# Tuning a nanobody against a Thermoprotei DUF3194 protein

The target is a DUF3194 domain-containing protein from Thermoprotei, and the sequence used may be one domain of it. Its site for this 115-residue nanobody is a largely helical surface that mixes hydrophobic and charged side chains. All structures and binding outcomes here were predicted by computer, and none came from an assay.

Target sequence: MKKKYVINLGINLNSLTETFLEELVIKVNEFIRRSIVSKINLGRDLEVNTSITVELSNSLTCDVLVELISSKPIPIEYEVIIDNIIDDAFKLLEDMLLEVSSNDSGSKH

Starting nanobody: EVQLVESGGGLVQAGESLRLSCAASGSDFPILSMGWYRQPPGKQREGVAAINLFDRTDYAESVKGRFAISKANAKNTVYLQMNSLRPEDTAVYYCKVRLSAKDYWGQGTQVTVSS

Predicted structure:
């Protein structure tokens, strides 16, 4: 399953570094993989491949690919579960971006 | 439902140290930040220290150099090391956890510093 999200949060994109974008990808991938393990019975016959790409241009985009590979038929309900996991991953990405934006303003504690 | 377990409070003398801990469980989402607030007797609750999921920390000016926040990601636990304690540090200390734009608060633990 492949989904794309274009982030529209009104945040300052110029402050985002390549290193920070890599951290975002790592956190998103960790979340997706943990969620799959918790909600899907992988067993020995089911392999999971994930690919997350975050690109910064005039906007910030996130592409997510989740592949399930099995020698046996894959239950149809797994497609819905993966779809929901990816939507939650986009929510996490938004929350991480907003958290960093709120801390950028330089403030007294 | 997120549950917070706080520990480490107590009565100490000025100049001594305490370590607070707060363990979070029941989270479906990664924790965005964890931290500590305190409420001194008869005063409003004030921020003490926070750490986010990118390991960025923030401290109140009154505790910089004396307090240190840290976390153990594998345990979803935040720690506050409080050194060189002063009577004005006397307060109820509350753990706060931020998750998906919602804050969760601990019940509080009393720290009393006698002179």
């Amino acid at each position: 399953m492949k989904k794309k999200y274009v982030i529209n949060l009104g945040i300052n994109l110029n402050s985002l570094t390549e290193t920070f974008l890599e951290e975002l990808v790592i956190k998103v991938n960790e979340f997706i993989r943990r969620s799959i393990v918790s909600k899907i019975n992988l067993g020995r016959d089911l392999e999971v491949n994930t690919s997350i790409t975050v690109e910064l241009s005039n906007s910030l985009t996130c592409d997510v690919l989740v592949e399930l590979i099995s020698s046996k038929p894959i239950p149809i309900e797994y497609e819905v579960i993966i779809d929901n996991i990816i939507d939650d991953a986009f929510k996490l990405l938004e929350d991480m971006l907003l958290e960093v934006s709120s801390n950028d303003s330089g403030s007294k504690h | 439902e997120v549950q917070l377990v706080e520990s480490g409070g107590g009565l100490v003398q000025a100049g001594e140290s305490l370590r607070l801990s707060c363990a979070a469980s029941g989270s479906d989402f990664p924790i965005l930040s964890m931290g500590w607030y305190r409420q001194p007797p008869g005063k409003q609750r004030e921020g003490v220290a926070a750490i986010n999921l990118f390991d960025r920390t923030d401290y109140a000016e009154s505790v910089k150099g004396r307090f240190a926040i840290s976390k153990a990601n594998a345990k979803n636990t935040v720690y506050l090391q409080m050194n060189s304690l002063r009577p004005e540090d006397t307060a109820v200390y509350y753990c706060k956890v931020r998750l998906s734009a919602k804050d969760y608060w601990g019940q509080g633990t009393q720290v009393t510093v006698s002179s």

Residues are numbered sequentially along each chain, without an antibody numbering scheme. Mutations always refer to the binder, and each mutant was made from, and compared with, the running best.

In the starting model, the binder's CDR1 laid Phe29 and Pro30 against target Phe31 and Leu92, with Leu32 on target Asp95. CDR2 placed Leu53 and Phe54 around target Met96. In CDR3, Arg98 formed a salt bridge with target Glu99, and Ser100 hydrogen-bonded to target Asp95.

## 1. L32A

L32A was predicted to weaken binding. Leu32 had rested against target Asp95, and with alanine there the nanobody could not be placed reliably. A lone methyl group probably left too much of that space empty.

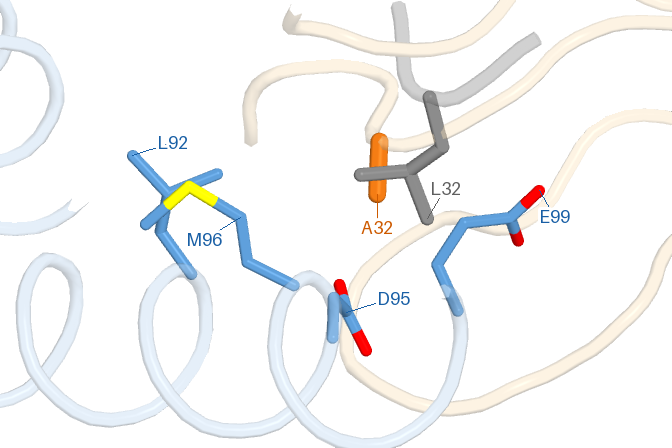
L32A near target Leu92, Asp95, Met96 and Glu99, with the old side chain gray, the new one orange and target residues blue. Dashes in these pictures mark polar contacts in a single prediction; the discussion ignores those that don't recur across predictions.

## 2. L32Y+F54H

L32Y+F54H was inferior by the score. Leu32 had touched target Asp95, while Phe54 in CDR2 had nestled among target Phe20, Glu23, Leu24, Met96 and Val100. The mutant had no dependable binding geometry. Tyrosine might have crowded the first site, or histidine been too polar for the second, but their effects could not be separated.

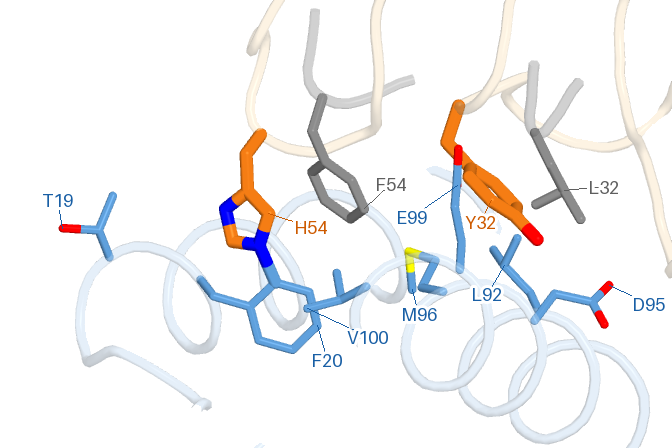
L32Y+F54H with target Thr19, Phe20, Leu92, Asp95, Met96, Glu99 and Val100.

## 3. L99V

L99V left predicted binding about the same, so it was not kept. Neither side chain at this CDR3 position touched the target consistently. Elsewhere, binder Phe29 lost its contact with target Phe31, and binder Ser100 its hydrogen bond to target Asp95, at no evident net cost.

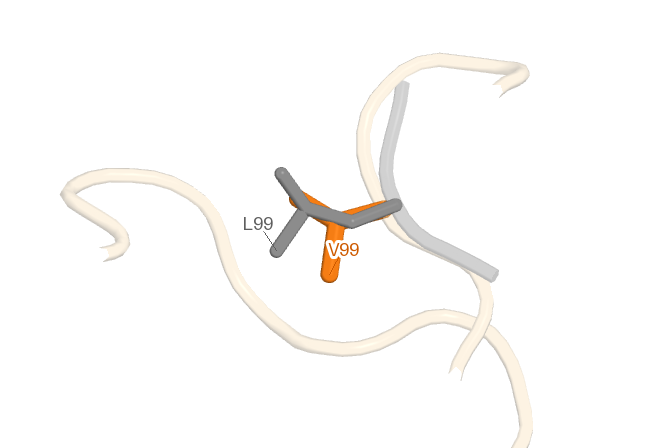
L99V, with no target residue near enough to draw.

## 4. D28E+L53I+T57I+A101R

D28E+L53I+T57I+A101R was predicted to strengthen binding and became the running best. In CDR3, Arg101 formed salt bridges with target Glu94 and Asp95, where alanine had made no lasting contact. In CDR2, Ile53 kept leucine's contact with target Met96 and added target Lys27. Position 28 still only grazed target Phe31, position 57 stayed clear of the target, and the Ser100 hydrogen bond disappeared.

Pairing arginine with two neighboring acids was a plausible source of the gain, as was the wider packing of Ile53, but no mutation was isolated.

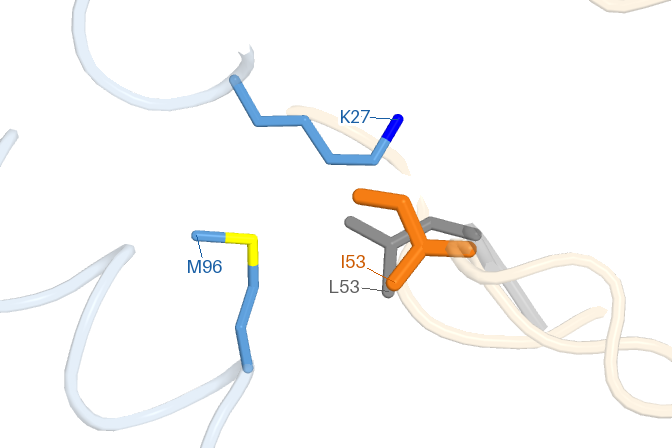
L53I with target Lys27 and Met96.

## 5. L99V

On this new background, L99V was superior by the score and was carried forward. Again neither residue had a persistent target contact, so the contacts did not explain the result. Valine may have subtly shaped the loop now carrying Arg101. A mutation that was neutral in one setting could evidently matter in another.

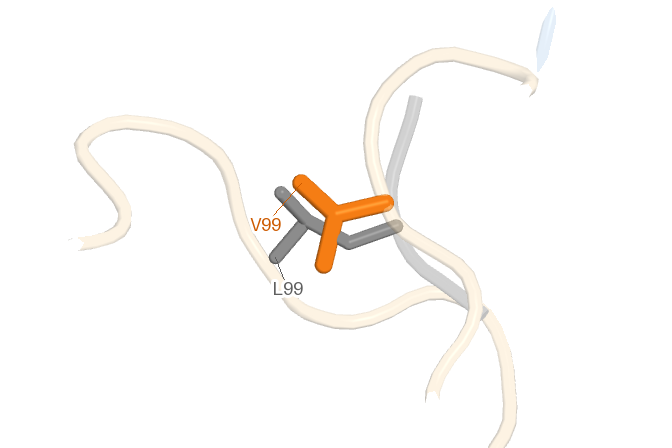
L99V, with no target residue within drawing range.

## 6. K102T

K102T made little difference to the score and was dropped. Both lysine and threonine at this CDR3 position stayed off the target. The backbone of binder Ile53 gained a hydrogen bond to target Lys27, and binder Arg98 a salt bridge to target Glu99, yet these brought no overall advantage.

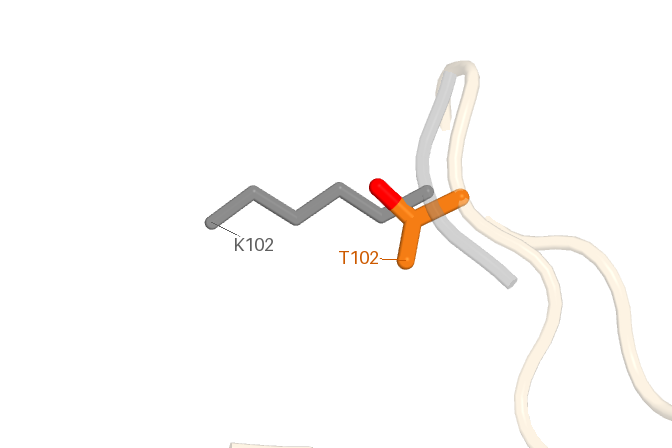
K102T, with no target residue close enough to show.

## 7. F54I

Binding was predicted to weaken with F54I. Isoleucine retained target Phe20, Glu23 and Val100 but no longer reached Leu24 or Met96. New polar links from binder Ser33 and Arg98 to target Glu99 did not compensate. This mostly hydrophobic patch seemed to need the reach and flat face of a ring.

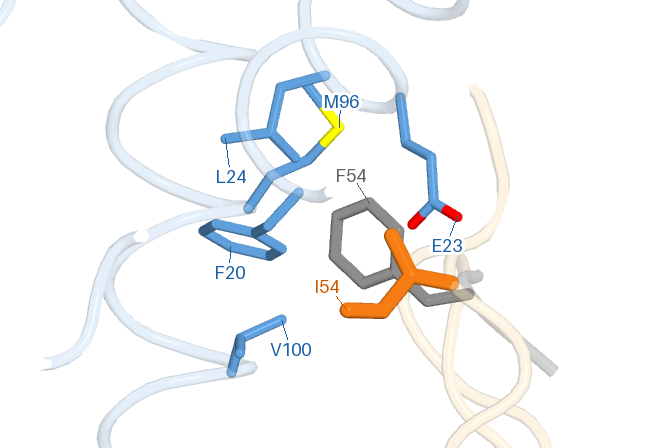
F54I among target Phe20, Glu23, Leu24, Met96 and Val100.

## 8. E28R

E28R scored about level with the running best and was not retained. Glu28, in CDR1, had only brushed target Phe31 and Lys39, whereas arginine formed a salt bridge with target Asp88. The nanobody shifted, bringing Ile53 and Phe54 into further contact with target Lys27 and pairing Arg56 with target Glu23. Exposed salt bridges compete with water, which may be why these added so little.

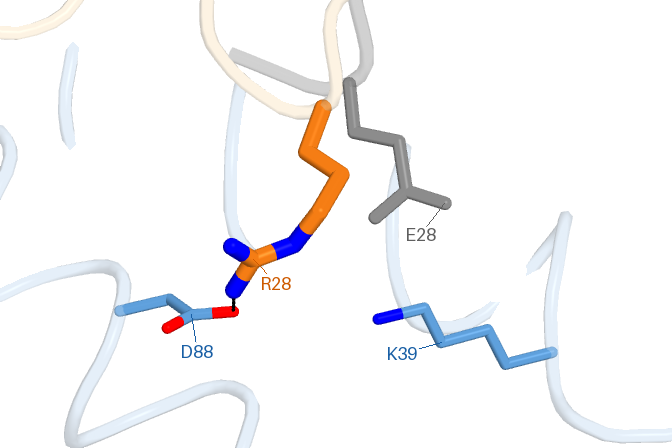
E28R with target Lys39 and Asp88.

## 9. L32R

L32R was predicted to weaken binding greatly. Leu32 had lain against target Asp95 and Met96, and the arginine mutant yielded no trustworthy placement. Although acids were nearby, the space probably suited a compact hydrophobic group better than a long, charged one.

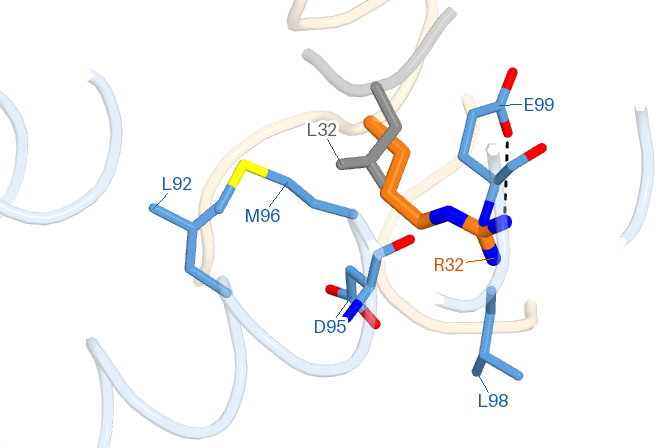
L32R beside target Leu92, Asp95, Met96, Leu98 and Glu99.

## 10. F54Y+R56Y

F54Y+R56Y was far inferior by the score. Tyr54 hydrogen-bonded to the backbone of target Met96 and still touched Phe20, Met96 and Val100, but lost Glu23 and Leu24 as the nanobody moved. Tyr56, also in CDR2, gave up arginine's salt bridge with target Asp104 and found no replacement. The added hydroxyl at 54, the lost charge at 56, or both could have been responsible.

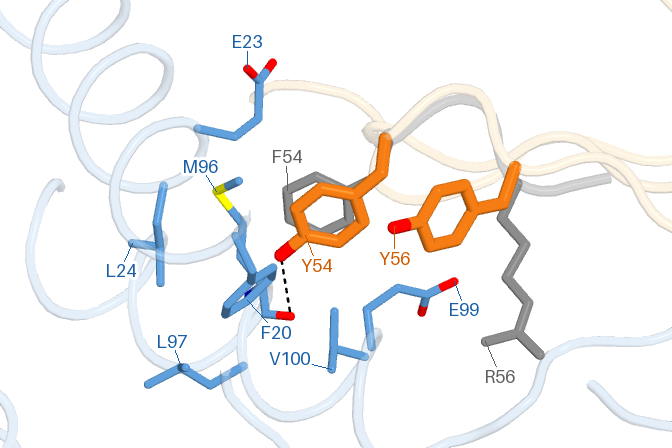
F54Y+R56Y with target Phe20, Glu23, Leu24, Met96, Leu97, Glu99 and Val100.

## 11. E28D+I53Q

E28D+I53Q sharply weakened predicted binding, and the complex could not be modelled with confidence. Glu28 had been peripheral, while Ile53 had sat against target Lys27 and Met96. Because the starting design had accommodated Asp28, a polar glutamine in that hydrophobic contact was the likelier cause, though it was not tested alone.

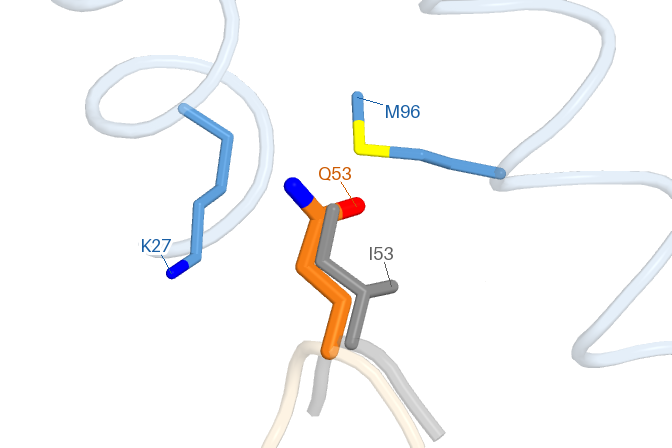
I53Q with target Lys27 and Met96.

## 12. E28V

E28V proved inferior by the score. Valine lost glutamate's glancing contacts with target Phe31 and Lys39, and neighboring binder Phe29 traded target Asp88 for Arg34. Since arginine had been tolerated, this edge position may have favored a long, polar side chain of either charge.

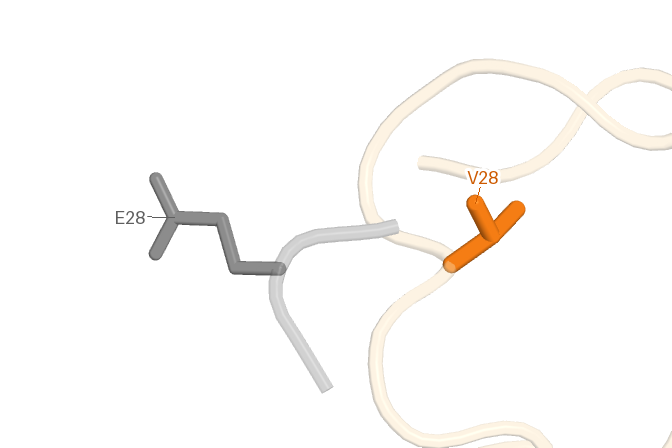
E28V, with the old binder laid onto the new pose and no target residue near enough to draw.

## 13. F29K

F29K was predicted to weaken binding. The CDR1 phenylalanine had covered target Phe31, Asp88 and Leu92, while lysine held none of them, not even the acid. Extra CDR2 contacts with target Lys27 and His109 did not offset this, suggesting that the ring's hydrophobic packing mattered.

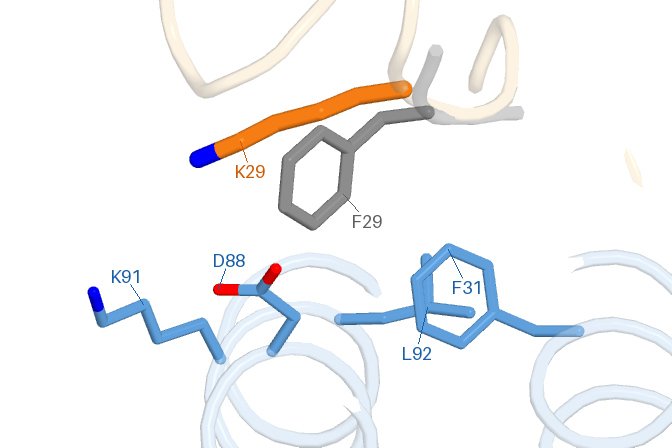
F29K with target Phe31, Asp88, Lys91 and Leu92.

## 14. S100F

S100F came out far inferior by the score. Ser100 in CDR3 had only skimmed target Asp95, whereas phenylalanine leaned on target Lys91, and binder Phe54 gained a contact with target Lys27. The contacts alone did not explain so large a loss, though a bulky ring may have fitted poorly among the charged residues.

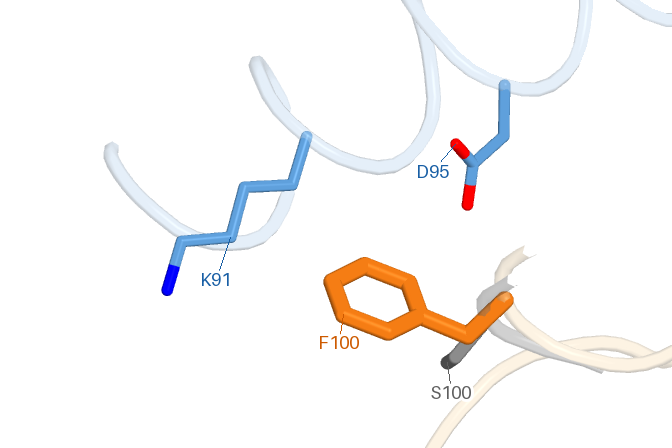
S100F with target Lys91 and Asp95.

## 15. I31V+M34W

I31V+M34W was predicted to strengthen binding and became the running best. Neither CDR1 position engaged the target steadily, before or after. The only new interaction, binder Glu28 approaching the like-charged target Asp88, looked unfavorable. One or both mutations may have helped indirectly by supporting the loop.

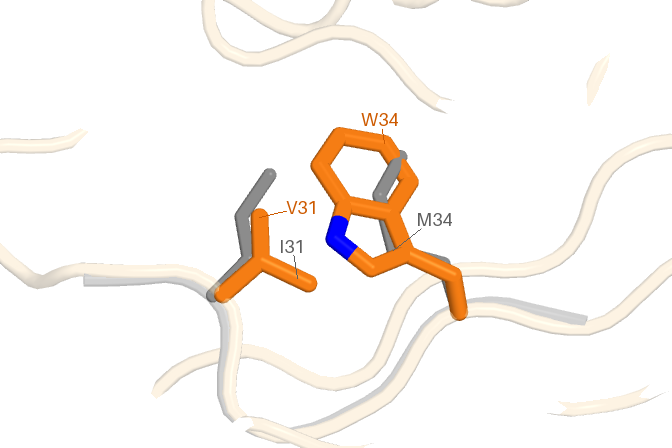
I31V+M34W, with no target residue close enough to draw.

## 16. P30L+S33P+I53P+R56F

With P30L+S33P+I53P+R56F, predicted binding weakened severely, and no reliable arrangement emerged. Pro30 had contacted target Phe31 and Leu92, and Ile53 target Lys27 and Met96. Ser33 had lightly touched target Glu99, and Arg56 target Asn103 and Asp104. Removing one proline and adding two could have reshaped both loops, but no single mutation could be blamed.

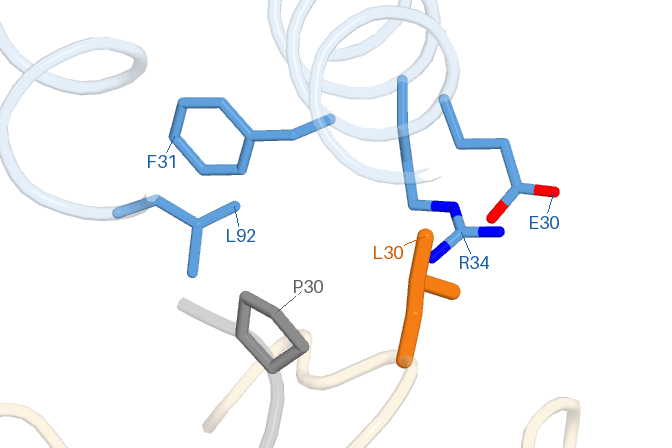
P30L with target Glu30, Phe31, Arg34 and Leu92, the mutant laid onto the earlier design's pose.

## 17. L32A+R101S

L32A+R101S was markedly inferior by the score and left the nanobody's position uncertain. Leu32 had contacted target Asp95, while Arg101 had bridged target Glu94 and Asp95 and lain along Leu98. L32A had already been harmful alone, so the larger drop suggested, without proving, an added cost from losing arginine.

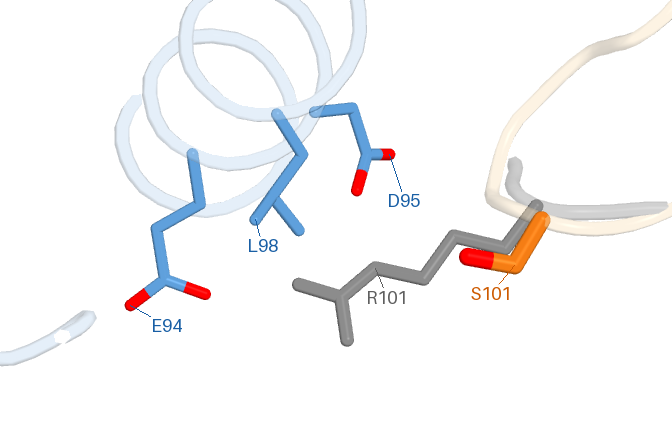
R101S with target Glu94, Asp95 and Leu98, the mutant laid onto the earlier design's pose.

## 18. L32I

L32I was predicted to strengthen binding and was kept. Isoleucine preserved the contact with target Asp95 and added Glu99, while binder Asn52 began to touch and hydrogen-bond to that same glutamate. Branching closer to the backbone probably improved the fit without changing size or polarity.

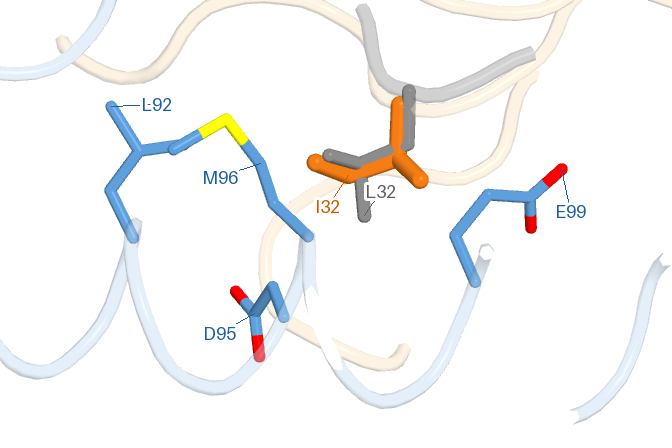
L32I with target Leu92, Asp95, Met96 and Glu99.

## The final design

The best design overall carried D28E+I31V+L32I+M34W+L53I+T57I+L99V+A101R. It was far superior to the start by the score, and its interface was predicted with confidence.

Final nanobody: EVQLVESGGGLVQAGESLRLSCAASGSEFPVISWGWYRQPPGKQREGVAAINIFDRIDYAESVKGRFAISKANAKNTVYLQMNSLRPEDTAVYYCKVRVSRKDYWGQGTQVTVSS

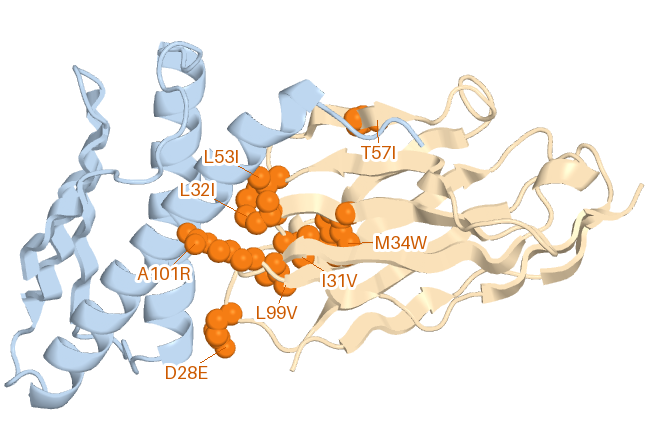
The final complex, with the target pale blue, the binder pale orange and side chains that differ from the start as orange spheres.

## What the predictions favor for this target

The predictions favored hydrophobic contacts in two areas. Binder Phe29 and Pro30 covered target Phe31 and Leu92, while Ile53 and Phe54 met target Lys27 and Met96, with the ring extending to Phe20, Leu24 and Val100. Position 32, against target Asp95 and Glu99, did best with a medium-sized aliphatic side chain, especially isoleucine.

Polar partners completed the modelled interface: binder Arg101 for target Glu94 and Asp95, and binder Asn52 for target Glu99. Arg56 lay against target Asn103, though its value was never isolated. Val99 and the Val31 and Trp34 pair were favored without steady target contact.

The predictions argued against alanine or arginine at binder position 32, lysine at 29, isoleucine at 54, valine at 28 and phenylalanine at 100. Polar replacements at 53 and 54 and new loop prolines also fared poorly, though only in combinations. Preserving the hydrophobic fit appeared to matter more than collecting extra salt bridges.